Stepwise mutation of an antibody Fv against a Lysobacter transcriptional regulator

The target was a helix-turn-helix transcriptional regulator from Lysobacter.

Target sequence: MTARTTRRCALQRQTELSRLFWAAPDAALLDRRTAAAGLGYTVAWLEAVAGRGEGPSYTRIGRRIRYRKADVLAWLARHGERVTPSDEGVR

Starting Fv, numbered sequentially along each chain: VH: DVKLVESGGGLVKLGGSLKLSCAASGFTFSSYKMSWVRQTPEKRLELVAVIKPDGSGTYYPDTVKGRFTISRDNAQNTLYLQMSSLKSEDTALYYCARNRPNSFQGMDYWGQGTTLTVSS VL: DVVMTQTPLSLPVSLGDQASISCRSSQSLLLNFSSSALHWYLQKPGQSPKLLIYKASNRASGVPDRFSGSGSGTDFTLKISRVEAEDLGVYFCSQLLWYPITFGGGTKLEIK

The predicted pose of the binder on its target:
Amino acid sequence: MTARTTRRCALQRQTELSRLFWAAPDAALLDRRTAAAGLGYTVAWLEAVAGRGEGPSYTRIGRRIRYRKADVLAWLARHGERVTPSDEGVR
Amino acid sequence: DVKLVESGGGLVKLGGSLKLSCAASGFTFSSYKMSWVRQTPEKRLELVAVIKPDGSGTYYPDTVKGRFTISRDNAQNTLYLQMSSLKSEDTALYYCARNRPNSFQGMDYWGQGTTLTVSS
Amino acid sequence: DVVMTQTPLSLPVSLGDQASISCRSSQSLLLNFSSSALHWYLQKPGQSPKLLIYKASNRASGVPDRFSGSGSGTDFTLKISRVEAEDLGVYFCSQLLWYPITFGGGTKLEIK
Repeated sequence: MTARTTRRCALQRQTELSRLFWAAPDAALLDRRTAAAGLGYTVAWLEAVAGRGEGPSYTRIGRRIRYRKADVLAWLARHGERVTPSDEGVR
Repeated sequence: DVKLVESGGGLVKLGGSLKLSCAASGFTFSSYKMSWVRQTPEKRLELVAVIKPDGSGTYYPDTVKGRFTISRDNAQNTLYLQMSSLKSEDTALYYCARNRPNSFQGMDYWGQGTTLTVSS
Repeated sequence: DVVMTQTPLSLPVSLGDQASISCRSSQSLLLNFSSSALHWYLQKPGQSPKLLIYKASNRASGVPDRFSGSGSGTDFTLKISRVEAEDLGVYFCSQLLWYPITFGGGTKLEIK
């Protein structure tokens, strides 16, 4: 696999996970990778905010971490950063 | 104007205790995550503690965990740091700083600091 | 803990020179595929640190456009296009992705 092909595969996976997130019903339990893709953030970001008690609510089922889509959306509505080209993040 | 004013520093013996305060004004204090950051005599900057805007959660690095307690009084716009079991490596200039929760925009305002000296 | 390594430790310049400071992180600081949780602070002599650049490349309010930040993931650079006397002091990089928040060791910008 070339570096260009590997990068293209990674972008396709990100797009596919984002589609899965948005297609899921609000009650769906999603893994961390899918929840991060739906938010547009890295898995590392979601792991880091979870580790400090921030970010969307989640459920631990054994060693697995699951995010309910509705909780991710609620977090986004309260804490999403909106930026326009001429706007400095006001709040 | 955003203003953060630390107080309560001084000279304390090894194993002693001291409480620092930070008076905040010029912004909605309860909307911000607050931190204590110290600058050692070697000029290194180190996080000491973080507290969520509503006080519902705190974080401490291992170097101070169990010895220091961050708290806030949102009615009085005041941040606190209770320190106990003080060690020589706790000698530093202690700053309070603010940042927005769930944001990675850095600590946009710092106070002028208050000095803690721990003597043997 | 995420280690932040700054170079150089001291940077002597003449006024009007370009200055460049490097910061490297022991772990990736990517927030999304276009931004990183890396910040720059300036501590002028006798003052507390002040935020200069946030998320690698965004100037804080009131920061002149001669300051620019670049880099992503683990490697970051702060540039000053034309150093002025008020730019002297110690520059710190800091990461805000992983707790504990950690800082670089500082780079002292000083006149030759």

All structures and binding outcomes below were predicted, with no experimental measurements behind them.

Step 1. Light-chain Phe33Leu shrank a CDR-L1 residue that rested against target Gln14. The prediction was that binding stayed about the same, and the baseline was retained. The pose shifted and leucine only grazed target Leu11, suggesting that the ring had contributed little.

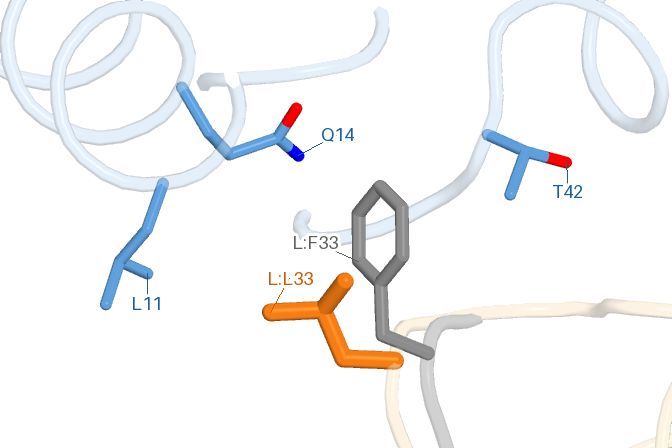
Light-chain Phe33Leu, with the old side chain gray, the new one orange, and target Leu11, Gln14 and Thr42 blue. Here and below, any dashes link polar atoms that lie close in one sampled model; the discussion ignores those that don't recur across predictions.

Step 2. Heavy-chain Phe104Gln + light-chain Tyr99Gly removed two CDR3 rings. Both had touched target Arg52, and the phenylalanine also met Trp45 and Val49. The predicted effect on binding was negative. No reliable pose emerged, possibly because aromatic packing was lost, and the pair was discarded.

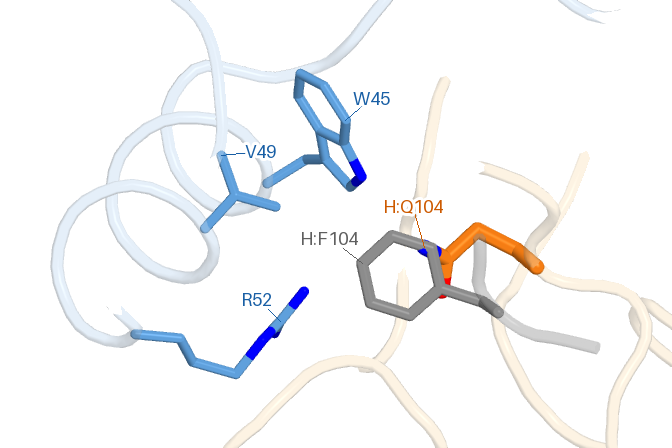
Heavy-chain Phe104Gln with target Trp45, Val49 and Arg52.

Step 3. Heavy-chain Gln105Gly + light-chain Leu97Phe replaced a glutamine hydrogen-bonded to target Glu81 and a leucine contacting target Trp45, Ala48 and Arg52. As modelled, binding appeared essentially unaffected, so the baseline stood. In a shifted pose, glycine made no lasting contact while phenylalanine added target Ala44, perhaps offsetting the loss.

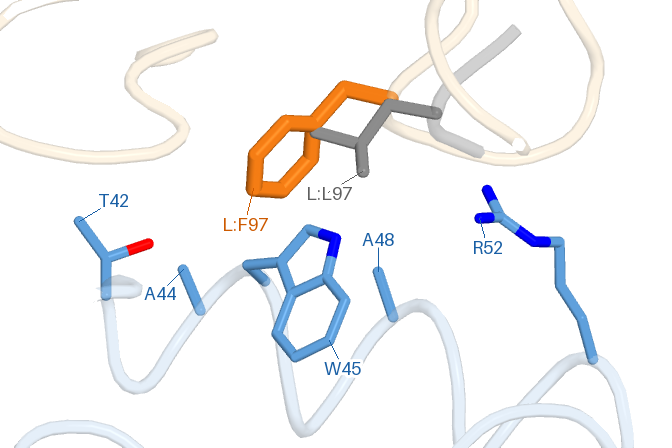
Light-chain Leu97Phe with target Ala44, Trp45, Ala48 and Arg52.

Step 4. Heavy-chain Ser103Tyr + light-chain Asn32Ser changed a CDR-H3 serine without stable target contacts and a CDR-L1 asparagine lying against target Tyr41. With both adopted, the target was predicted to be held more tightly, and this became the baseline. The pose moved, with tyrosine against target Trp45, Val49, Glu54 and Trp75, and the new serine skimming target Gly40 to Thr42. Covering that largely nonpolar patch with a ring plausibly helped, although neither mutation was tested alone.

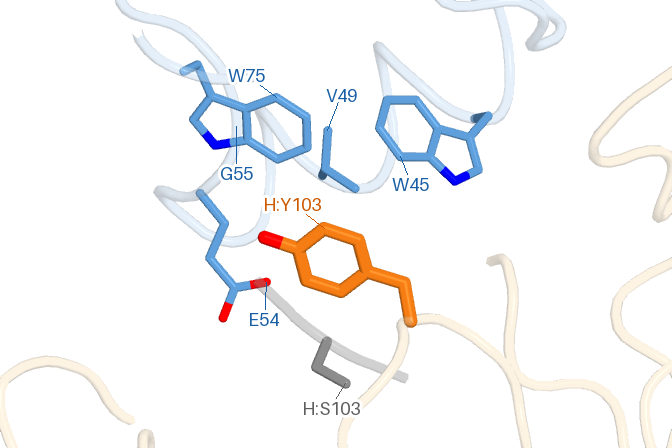
Heavy-chain Ser103Tyr with target Trp45, Val49, Glu54 and Trp75.

Step 5. Light-chain Leu31Ile altered a residue that touched target Trp45 and hydrogen-bonded through its backbone to target Thr42. It was computed to be favorable for binding and was carried forward. Isoleucine kept both partners, and light-chain Tyr99 gained a hydrogen bond to target Arg52. The local contacts did not explain the gain, though β-branching may have steadied the loop.

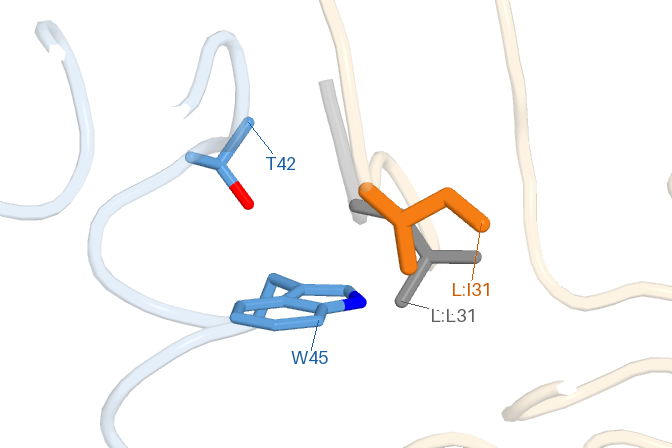
Light-chain Leu31Ile with target Thr42 and Trp45.

Step 6. Heavy-chain Lys33Arg + Lys52Asp replaced the CDR-H1 and CDR-H2 lysines that formed salt bridges with target Glu54. Adding them was expected to make binding far weaker, and they were dropped. The Fv could not be placed reliably; an aspartate facing that glutamate may have been repelled.

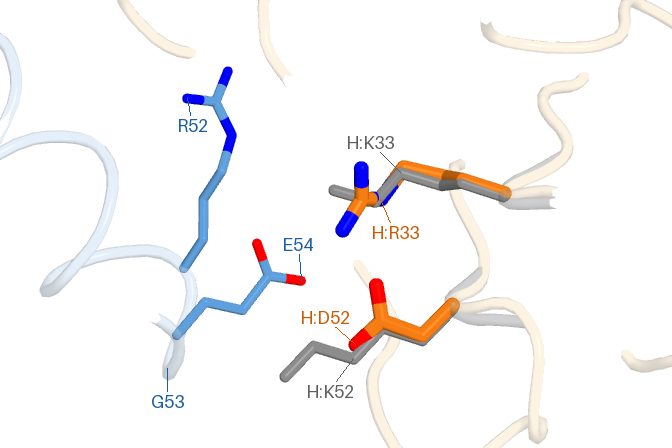
Heavy-chain Lys33Arg + Lys52Asp, overlaid on the baseline pose, with target Arg52, Gly53 and Glu54.

Step 7. Heavy-chain Phe104Gln, now alone, removed the ring lying across target Trp45, Ala48, Val49 and Arg52. The prediction was that it weakened binding, and it was not kept. The pose shifted and glutamine merely brushed target Trp45 and Arg52, suggesting that this surface preferred a nonpolar partner.

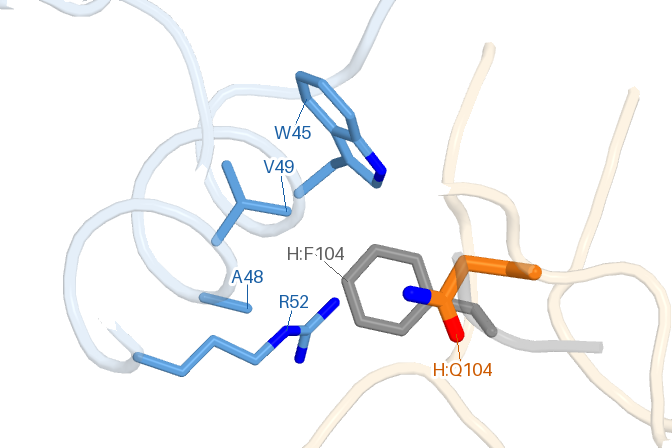
Heavy-chain Phe104Gln with target Trp45, Ala48, Val49 and Arg52.

Step 8. Heavy-chain Phe104Tyr added a hydroxyl to the same ring. The computed effect on binding was strongly negative, so phenylalanine stayed. Tyrosine hydrogen-bonded to target Trp45 and Arg52 but left Ala48 and Val49, while heavy-chain Lys52 and Tyr103 lost their polar bonds to target Glu54. Accommodating the hydroxyl probably cost more than its bonds returned.

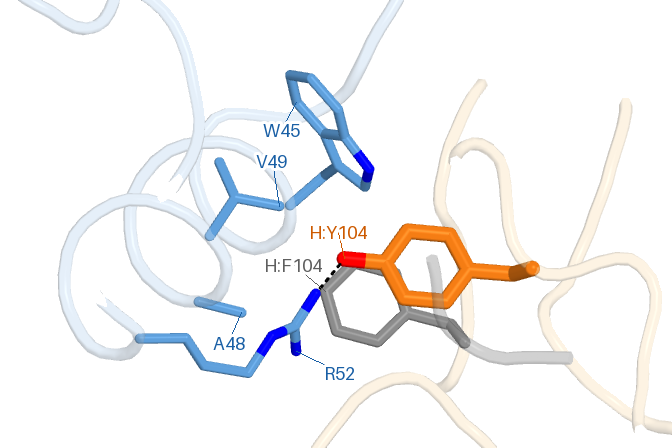
Heavy-chain Phe104Tyr with target Trp45, Ala48, Val49 and Arg52.

Step 9. Heavy-chain Tyr103Arg + Phe104Trp + light-chain Ile31Tyr changed both rings around target Val49 and the isoleucine beside target Trp45. As modelled, the combination appeared to impair binding severely, and it was rejected. No dependable pose was found, leaving crowding or a poorly placed charge as conjectures.

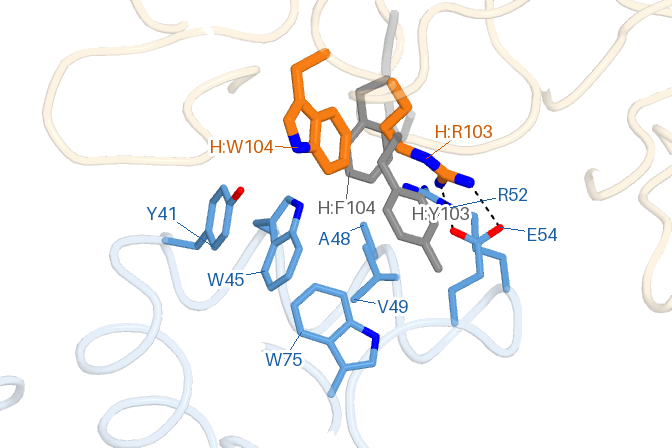
Heavy-chain Tyr103Arg + Phe104Trp with target Trp45, Val49, Arg52, Glu54 and Trp75.

Step 10. Light-chain Phe33Leu + Leu96Asp + Trp98Tyr replaced residues that, respectively, touched target Leu11, bonded through the backbone to Arg52, and covered Ala44 and Ala48. With these adopted, the target was predicted to be held far more tightly, and they entered the baseline. Leucine met target Leu11 and Gln14 and made a backbone hydrogen bond to Arg7, whereas tyrosine made only glancing contacts. Aspartate kept the backbone bond to target Arg52 and may have complemented its charge, although no salt bridge appeared. Credit could not be apportioned; Phe33Leu alone had been neutral in the starting design.

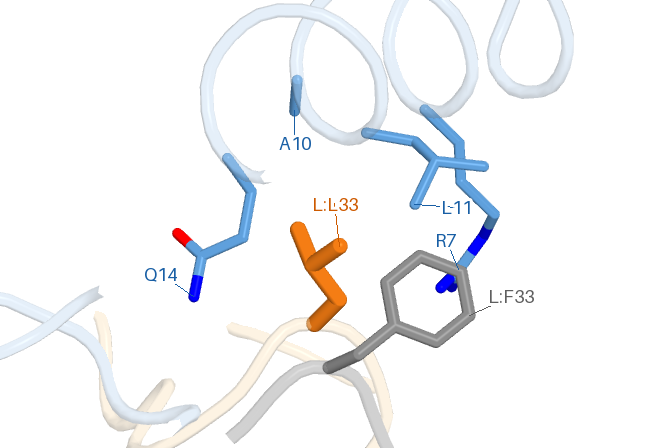
Light-chain Phe33Leu with target Arg7, Ala10, Leu11 and Gln14.

Step 11. Heavy-chain Asn102Ser + light-chain Tyr98Arg + Tyr99Phe altered an asparagine grazing target Glu88, a tyrosine grazing target Ala44 and Arg52, and another resting on that arginine. The set was predicted to be unfavorable for binding and was dropped. The new arginine paired with target Glu47, but phenylalanine disengaged and heavy-chain Lys33 lost its salt bridge to target Glu54. The losses apparently outweighed the gain.

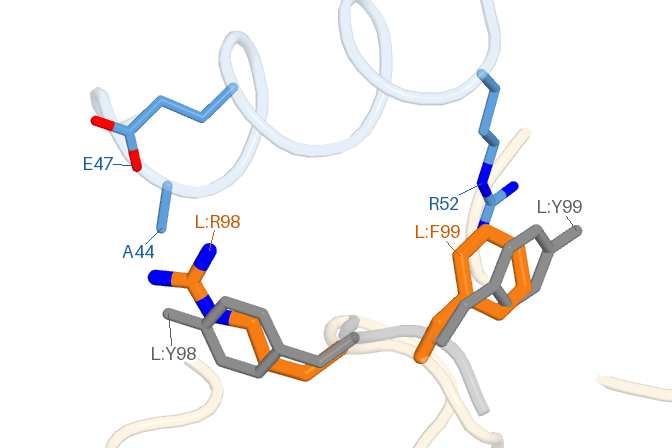
Light-chain Tyr98Arg + Tyr99Phe with target Ala44, Glu47 and Arg52.

Step 12. Heavy-chain Lys52Arg + Tyr103Phe + light-chain Ile31Phe changed two partners of target Glu54 and one of target Trp45. Adding them was expected to make binding weaker, so the baseline stood. Most contacts survived and light-chain Phe31 reached target Tyr41, but heavy-chain Phe103 lacked the hydrogen bond to Glu54. That loss, or extra bulk in CDR-L1, may have been responsible.

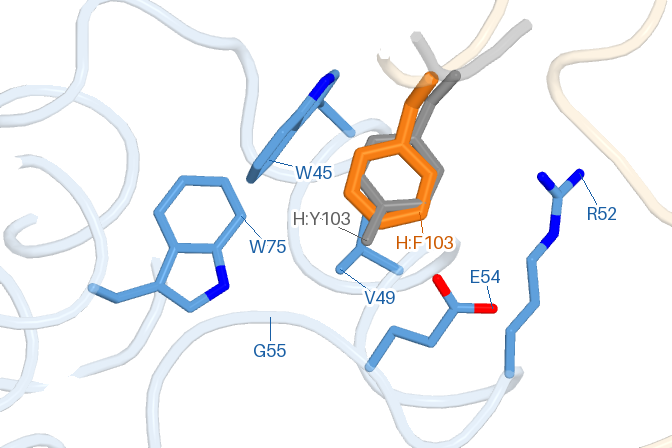
Heavy-chain Tyr103Phe with target Trp45, Val49, Glu54 and Trp75.

Step 13. Heavy-chain Asn102Pro + light-chain Leu97Glu replaced the asparagine near target Glu88 and a leucine contacting target Ala44 and Arg52. The prediction was that they greatly weakened binding, and neither was kept. No trustworthy pose resulted; proline may have distorted CDR-H3, or glutamate may have been ill suited to a nonpolar contact.

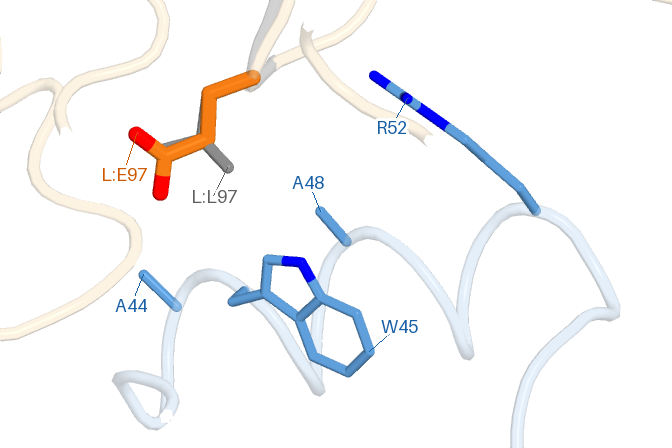
Light-chain Leu97Glu, overlaid on the baseline pose, with target Ala44, Trp45, Ala48 and Arg52.

Step 14. Light-chain Ile31Tyr + Leu33Tyr + Ser34Gln enlarged the isoleucine beside target Trp45, the leucine at target Arg7, Leu11 and Gln14, and an unengaged serine. The modelled effect on binding was strongly negative, and the set was discarded. Light-chain Tyr31 added target Tyr41, but the other tyrosine retained only target Leu11 and glutamine found no partner. The loop may have fitted best with smaller side chains.

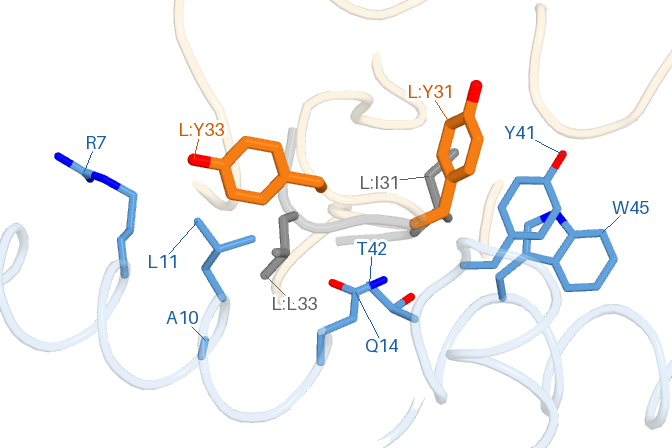
Light-chain Ile31Tyr + Leu33Tyr with target Arg7, Leu11, Gln14, Tyr41 and Trp45.

Step 15. Heavy-chain Tyr103Ile + light-chain Tyr98Arg + Tyr99Phe replaced the ring against target Trp45, Val49, Glu54 and Trp75, and both tyrosines near target Arg52. As modelled, they appeared to impair binding and were not retained. Isoleucine reached only target Val49 and Arg52, and heavy-chain Lys52 parted from target Glu54. The new arginine again paired with target Glu47, which seemingly could not compensate.

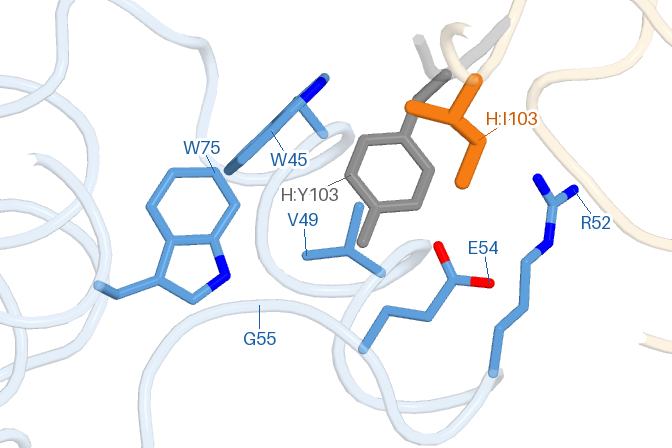
Heavy-chain Tyr103Ile with target Trp45, Val49, Arg52, Glu54 and Trp75.

Step 16. Light-chain Ile31Val + Ser34Arg + Tyr99Val changed the isoleucine at target Thr42 and Trp45, the free serine, and the ring on target Arg52. With these adopted, the target was predicted to be held more weakly, so the baseline remained. Light-chain Val31 preserved its contacts and Arg34 made none, while Val99 scarcely reached target Arg52. Losing that ring was a plausible cause.

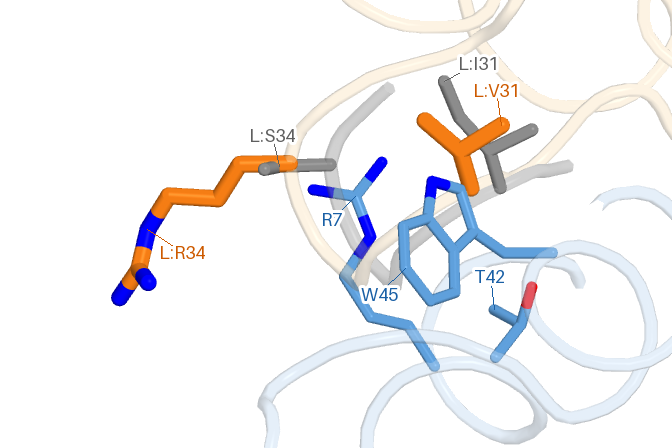
Light-chain Ile31Val + Ser34Arg with target Arg7, Thr42 and Trp45.

Step 17. Heavy-chain Tyr103Trp enlarged the ring that contacted target Trp45, Val49 and Trp75 and hydrogen-bonded to Glu54. It was computed to be roughly neutral for binding, and tyrosine stayed. Tryptophan reproduced those interactions, suggesting that either aromatic hydrogen-bond donor could serve.

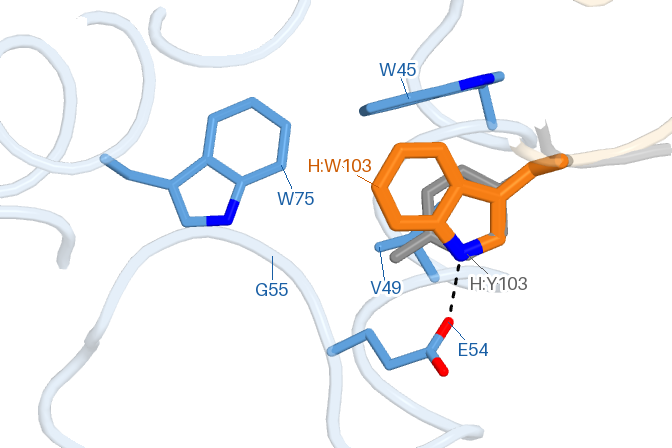
Heavy-chain Tyr103Trp with target Trp45, Val49, Glu54 and Trp75.

The best design was the baseline from step 10, carrying heavy-chain Ser103Tyr and light-chain Leu31Ile + Asn32Ser + Phe33Leu + Leu96Asp + Trp98Tyr. Its predicted binding was far better than that of the starting Fv, with moderate confidence in the modelled interface.

Final Fv: VH: DVKLVESGGGLVKLGGSLKLSCAASGFTFSSYKMSWVRQTPEKRLELVAVIKPDGSGTYYPDTVKGRFTISRDNAQNTLYLQMSSLKSEDTALYYCARNRPNYFQGMDYWGQGTTLTVSS VL: DVVMTQTPLSLPVSLGDQASISCRSSQSLLISLSSSALHWYLQKPGQSPKLLIYKASNRASGVPDRFSGSGSGTDFTLKISRVEAEDLGVYFCSQDLYYPITFGGGTKLEIK

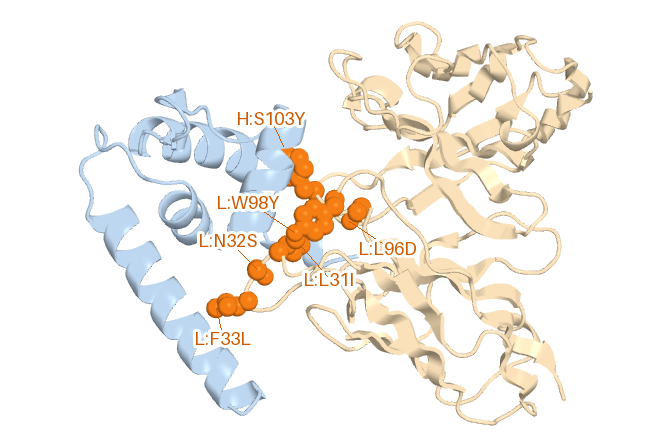
The final complex, with the target pale blue, the Fv pale orange and the mutated side chains as orange spheres.

Overall, the predictions favored CDR-H3 rings over the nonpolar surface around target Trp45 and Val49: tyrosine or tryptophan at heavy-chain 103, which also hydrogen-bonded to target Glu54, and phenylalanine at heavy-chain 104. Heavy-chain Lys33 and Lys52 supplied positive charge for that glutamate. In the light chain, they favored isoleucine at 31, against target Trp45 and backbone-bonded to target Thr42. Less certainly, because these positions were judged mainly in combinations, they favored light-chain Ser32 and Leu33 in CDR-L1, and light-chain Asp96, Leu97, Tyr98 and Tyr99 around target Ala44 and Arg52.

The clearest thing to avoid was a polar group at heavy-chain 104, even one that added hydrogen bonds. The predictions also disfavored combinations that put acids at heavy-chain 52 or light-chain 97, put a ring at light-chain 31, removed the aromatic donor at heavy-chain 103, or replaced light-chain Tyr99.